Q: The target is the chemotaxis protein CheW from Comamonas: MAERETLKDVQLRLLARLQAASAENVAVASWLAVECADLRLLLPLTQAGEIFSWSGTQPVPHARPWFLGVANLRGVLAGVIDLAMLLGAPVQARSEQALSECALVTMGAALEVNAALLIDRFAGLRGAQDFVATQPPAPDALPCMRAVQINARDEHWQILDLQTLAQDAAFLNIGA

The starting design is a 78-residue minibinder: LEEEIKILKMLIKILEEILKGYKEEIKKLRESPSAGSSPTQKEILILQFFKFEIKKEIKELKKRLKAVKKELKEAKKN

A: All structures and binding effects here come from computation, not from experiment.

Q: What happens with leucine in place of Phe50, in the binder's second helix?

A: Predicted binding is weaker. The phenylalanine lies against the target's Ala20, Ala21, Val26 and Leu125, while leucine reaches only Ala21. The smaller side chain probably leaves this hydrophobic patch underfilled, and the starting design remains the running best.

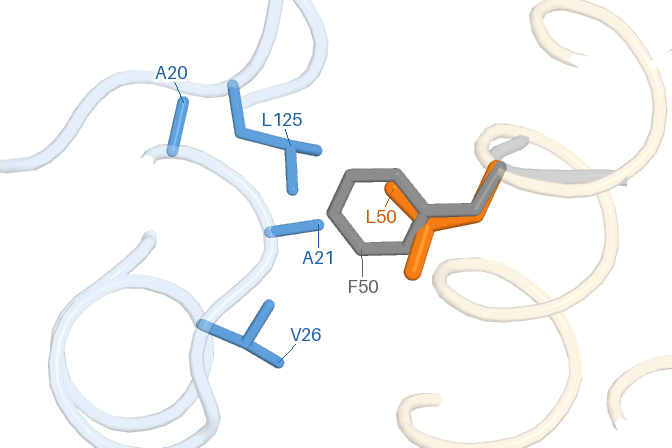
Leucine in place of binder Phe50 near Ala20, Ala21, Val26 and Leu125, with the old side chain gray, the new one orange and target residues blue. The close-ups each come from a single predicted structure, whose polar contacts are dashed; the text goes by what most predictions agree on, which may be fewer bonds.

Q: And phenylalanine in place of Leu15, in the first helix?

A: The design scores about level with the running best. The ring keeps the contact with target Leu14 and extends to Leu18, and binder Leu61 now meets Leu14 too. The added contacts bring no clear benefit, so Leu15 stays.

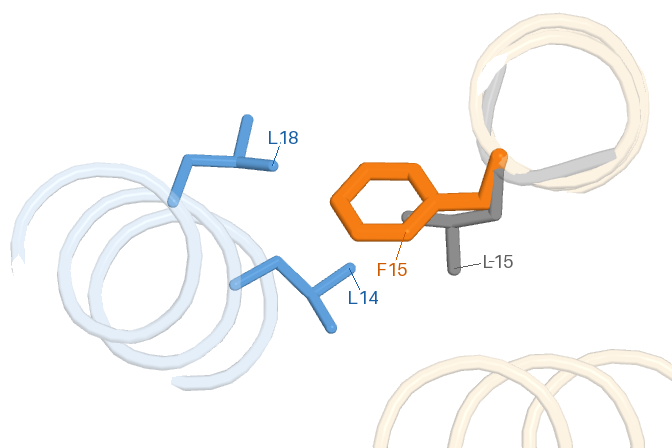
Phenylalanine in place of binder Leu15, with target Leu14 and Leu18.

Q: What about phenylalanine in place of Arg30, also in the first helix?

A: The modelled interface improves. Arginine forms a salt bridge with target Glu50 but also sits against the positively charged Arg74, in a target loop. Phenylalanine rests against both without carrying a charge, so relief from repulsion plausibly outweighs the lost bridge. This becomes the running best.

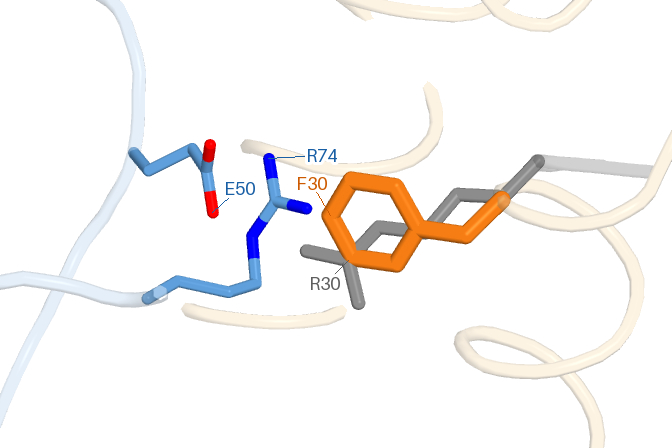
Phenylalanine in place of binder Arg30, with target Glu50 and Arg74.

Q: How does lysine in place of that Phe30 fare?

A: It scores far below the running best. Lysine restores both the salt bridge to target Glu50 and the like charge near Arg74, without the ring's close packing. Binder Leu45 also loses touch with target Glu50, and binder Glu53 with target Phe122. Together with arginine, this suggests that a positive charge suits the site poorly. Phe30 is kept.

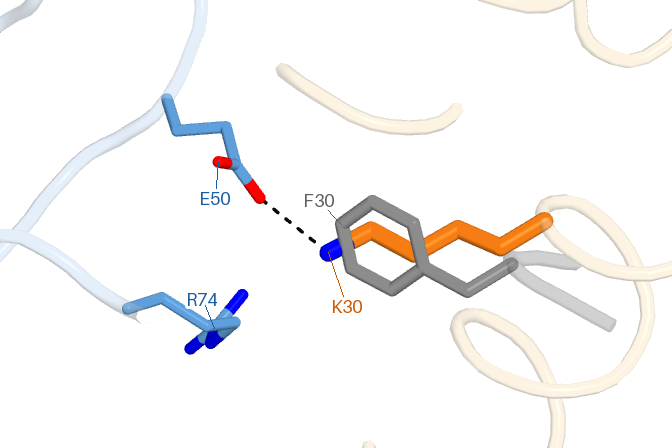
Lysine in place of binder Phe30, with target Glu50 and Arg74.

Q: What does alanine in place of the binder's Leu45, in the second helix, do?

A: It is predicted to destabilize the complex greatly, and the binder can no longer be placed reliably. The leucine nestles among the target's own Leu45, Ala48, Glu50 and Ile51. A methyl group presumably cannot fill that space, and the replacement is dropped.

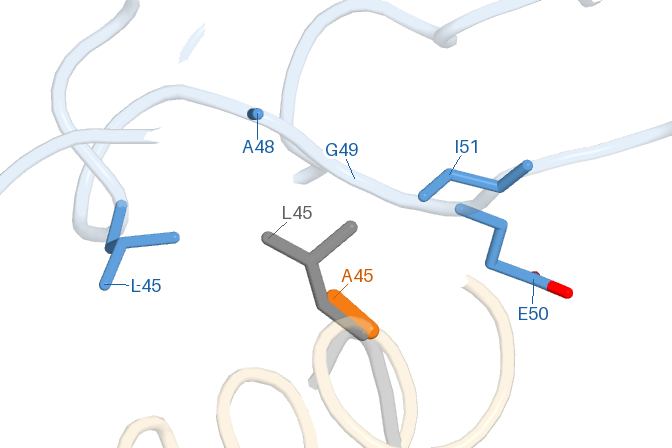
Alanine in place of binder Leu45, overlaid on the earlier pose, with target Leu45, Ala48, Glu50 and Ile51.

Q: And glycine in place of the binder's Phe52, further along that helix?

A: Predicted binding is much weaker, with no dependable docked arrangement. The ring covers Ile51, Ser53, Ala103 and Phe122 on the target's strands. Glycine removes the whole side chain and also tends to loosen helices; either could contribute. Phe52 stays.

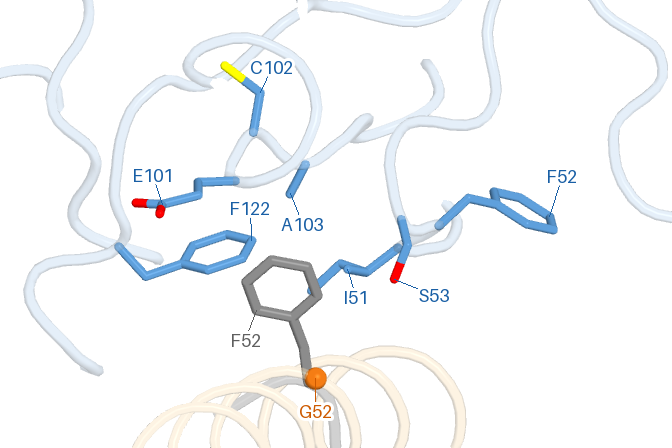
Glycine in place of binder Phe52, superimposed on the earlier pose, with target Ile51, Ser53, Ala103 and Phe122.

Q: Back in the first helix, what comes of phenylalanine in place of Leu8?

A: Expected affinity is essentially unchanged. Either side chain touches target Leu7, so the larger ring finds no new partner. Binder Glu60 is no longer close to the like-charged target Glu101, without evident gain. Leu8 is retained.

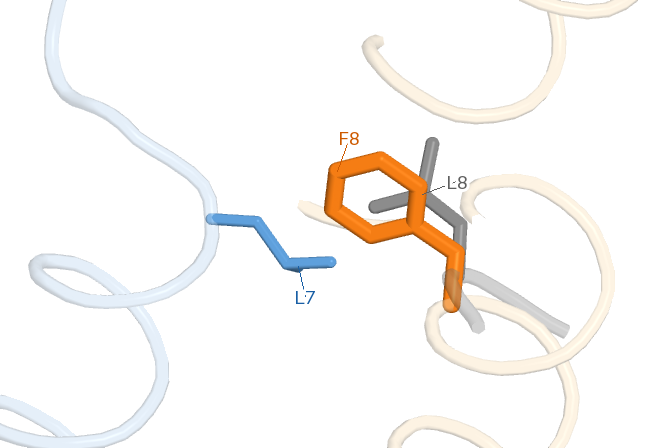
Phenylalanine in place of binder Leu8, with target Leu7.

Q: The next trial has arginine in place of Lys42, in the second helix. What follows?

A: It is expected to enhance affinity. In the running best, lysine leans on target Leu45. Arginine gives that up and hydrogen-bonds to the backbone of target Val26 and Ala29. The charge is the same, so the gain probably comes from the guanidinium group's reach and its multiple hydrogen-bond donors. The running best now carries Phe30 and Arg42.

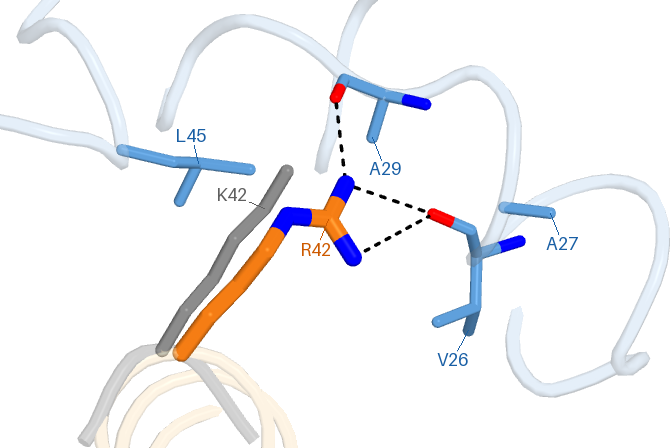
Arginine in place of binder Lys42, with target Val26, Ala29 and Leu45.

Q: What about histidine in place of the binder's Phe52?

A: The modelled interface deteriorates. Histidine meets the same target residues, Ile51, Ser53, Ala103 and Phe122, but binder Glu4, Ile7 and Leu8 all lose contact with target Leu7. A smaller, more polar ring may suit this mostly hydrophobic surface less well and shift the binder. With glycine, this points to a need for nonpolar bulk, and Phe52 remains.

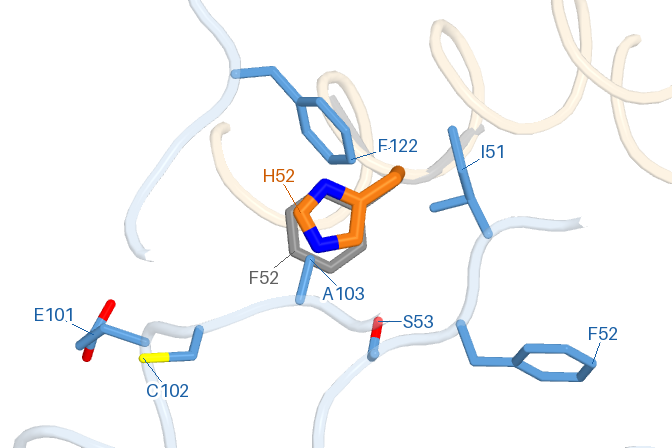
Histidine in place of binder Phe52, with target Ile51, Ser53, Ala103 and Phe122.

Q: How does glutamine in place of Arg64, later in the second helix, compare?

A: It scores much like the running best. Glutamine keeps the contact with target Arg4 and the hydrogen bond to the backbone of Glu5, while removing a like-charge pairing. Binder Glu4 gains a salt bridge to target Arg4, and binder Val68 settles against it too. The contacts do not explain why this brings no gain, and Arg64 stays.

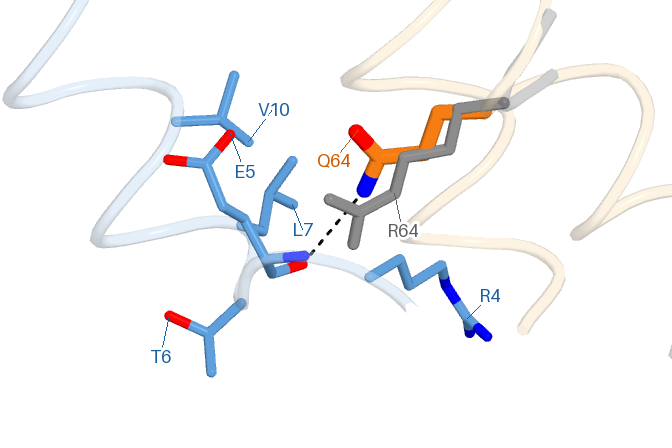
Glutamine in place of binder Arg64, with target Arg4 and Glu5.

Q: And aspartate in place of Glu57, in the same helix?

A: Predicted binding is about the same. The shorter acid preserves the salt bridges with target Arg13 and Arg17 and still lies against Leu14 and Arg17. The flexible arginines can apparently accommodate either length. Glu57 is kept.

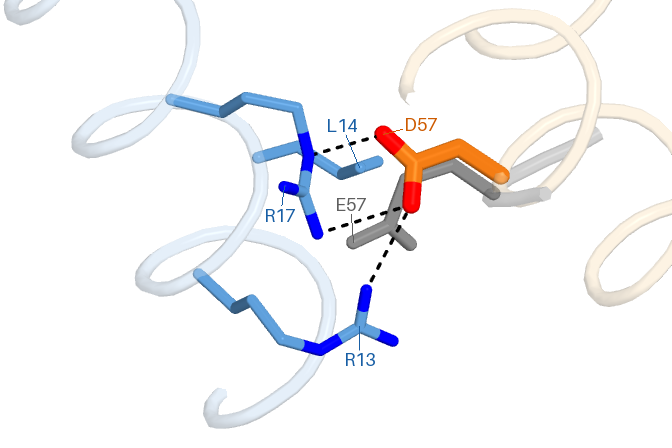
Aspartate in place of binder Glu57, with target Arg13, Leu14 and Arg17.

Q: What is the effect of leucine in place of Glu4, near the binder's N-terminus?

A: The modelled interface neither improves nor deteriorates appreciably. Glutamate touches target Leu7, whereas leucine finds no lasting partner. Binder Leu8, Leu11 and Glu53 also lose packing against target Leu7, Gln11 and Arg17, respectively. These contacts seem to count for little, and the replacement is not carried forward.

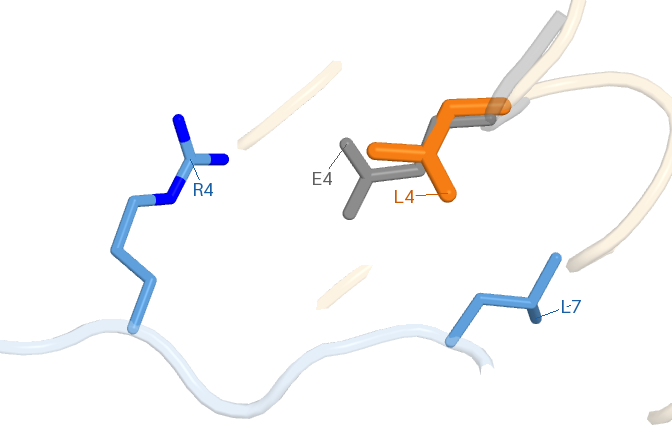
Leucine in place of binder Glu4, with target Arg4 and Leu7.

Q: What happens with isoleucine in place of Phe49, in the second helix?

A: It is expected to reduce affinity sharply. Phenylalanine spans Leu32, Phe122, Gly124 and Leu125 on the target's strands. Isoleucine keeps Leu32 and Phe122 and picks up Ile51, but misses Gly124 and Leu125. Binder Gln48 gains packing, while binder Phe30, Leu45 and Glu57 lose some. A branched side chain seems unable to substitute for the long, flat ring, so Phe49 stays.

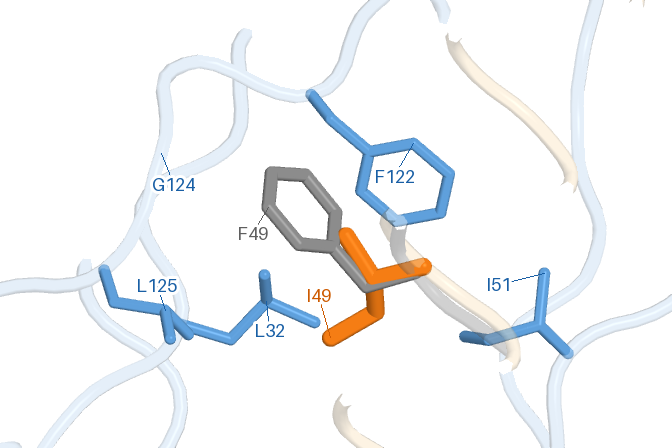
Isoleucine in place of binder Phe49, with target Leu32, Ile51, Phe122, Gly124 and Leu125.

Q: And alanine in place of Val68, toward the binder's C-terminus?

A: Expected affinity hardly moves. Valine only grazes target Arg4, and alanine makes no persistent contact, so there is probably little to lose. The running best is unchanged.

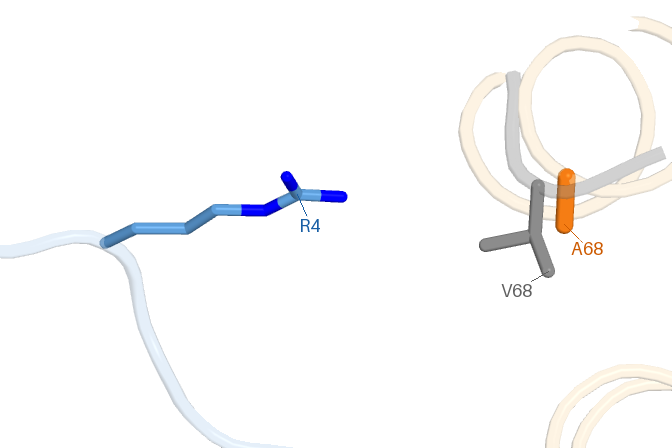
Alanine in place of binder Val68, with target Arg4.

Q: What about isoleucine in place of the binder's Leu8?

A: It scores on a par with the running best. Isoleucine meets target Leu7 just as leucine and phenylalanine do, suggesting that hydrophobic shape matters little here. Leu8 stays.

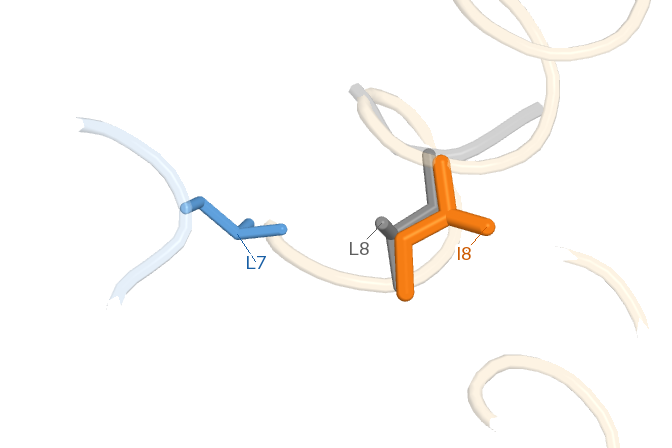
Isoleucine in place of binder Leu8, with target Leu7.

Q: How does valine in place of Gln48, in the second helix, turn out?

A: It is predicted to destabilize the complex severely, leaving the binder's position uncertain. Glutamine lies along target Glu50 and hydrogen-bonds to it and to the backbone of Ile51. Valine's short, nonpolar side chain cannot make such bonds, which likely removes an anchor on this strand. Gln48 is retained.

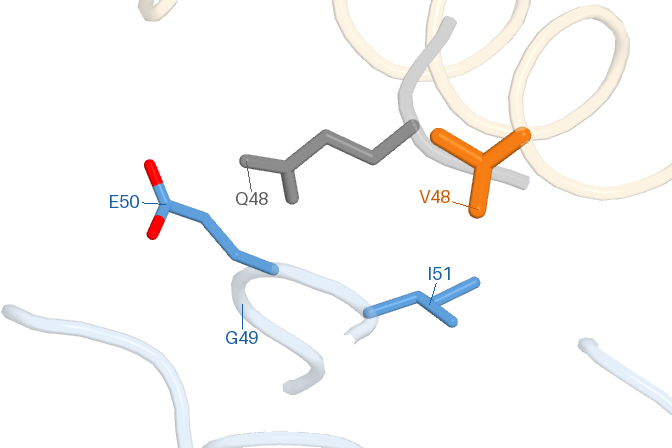
Valine in place of binder Gln48, laid over the earlier pose, with target Glu50 and Ile51.

Q: And serine in place of the binder's Val68?

A: Predicted binding shows no real change. Serine, like valine, only brushes target Arg4. As with alanine, the position appears too peripheral to matter, and Val68 stays.

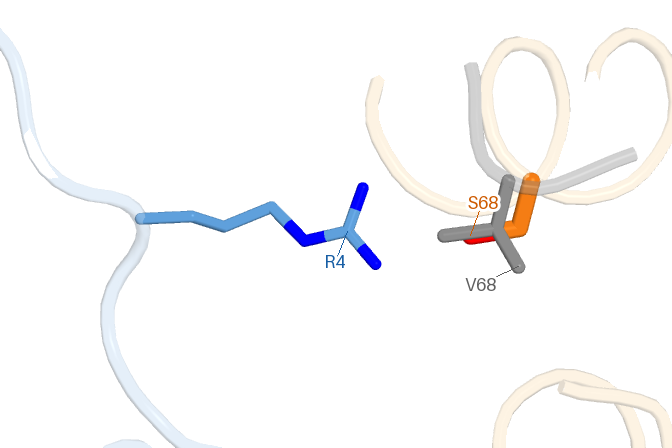
Serine in place of binder Val68, with target Arg4.

Q: Which design is best overall?

A: The one with phenylalanine in place of Arg30 and arginine in place of Lys42. It scores above the starting design, and its interface is predicted with confidence.

Its sequence is: LEEEIKILKMLIKILEEILKGYKEEIKKLFESPSAGSSPTQREILILQFFKFEIKKEIKELKKRLKAVKKELKEAKKN

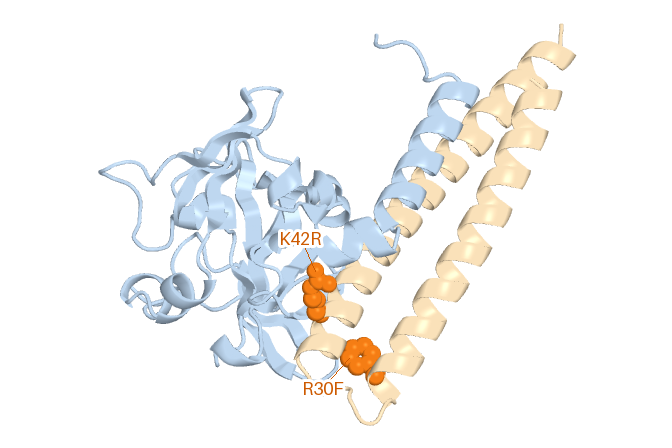
The whole final complex, with the target pale blue, the binder pale orange and the side chains that differ from the start as orange spheres.

Q: What does this target want from a binder?

A: The predictions favor a core on the binder's second helix: leucine at 45, phenylalanine at 49 and 52 against the target's strands, and phenylalanine at 50 on the patch around target Ala21 and Val26. Beside it, they favor Gln48 and Arg42, whose side chains can hydrogen-bond to the target's backbone. On the first helix, they prefer an uncharged aromatic ring at 30, against target Glu50 and Arg74.

Either acid serves at binder position 57, facing target Arg13 and Arg17, though no other charge is tested there. Binder positions 4, 8, 15, 64 and 68 tolerate the replacements tried, without predicted gain. What the predictions disfavor is shrinking the core's hydrophobic side chains, a polar ring at 52, losing the hydrogen bonds at 48, and putting a positive charge next to target Arg74.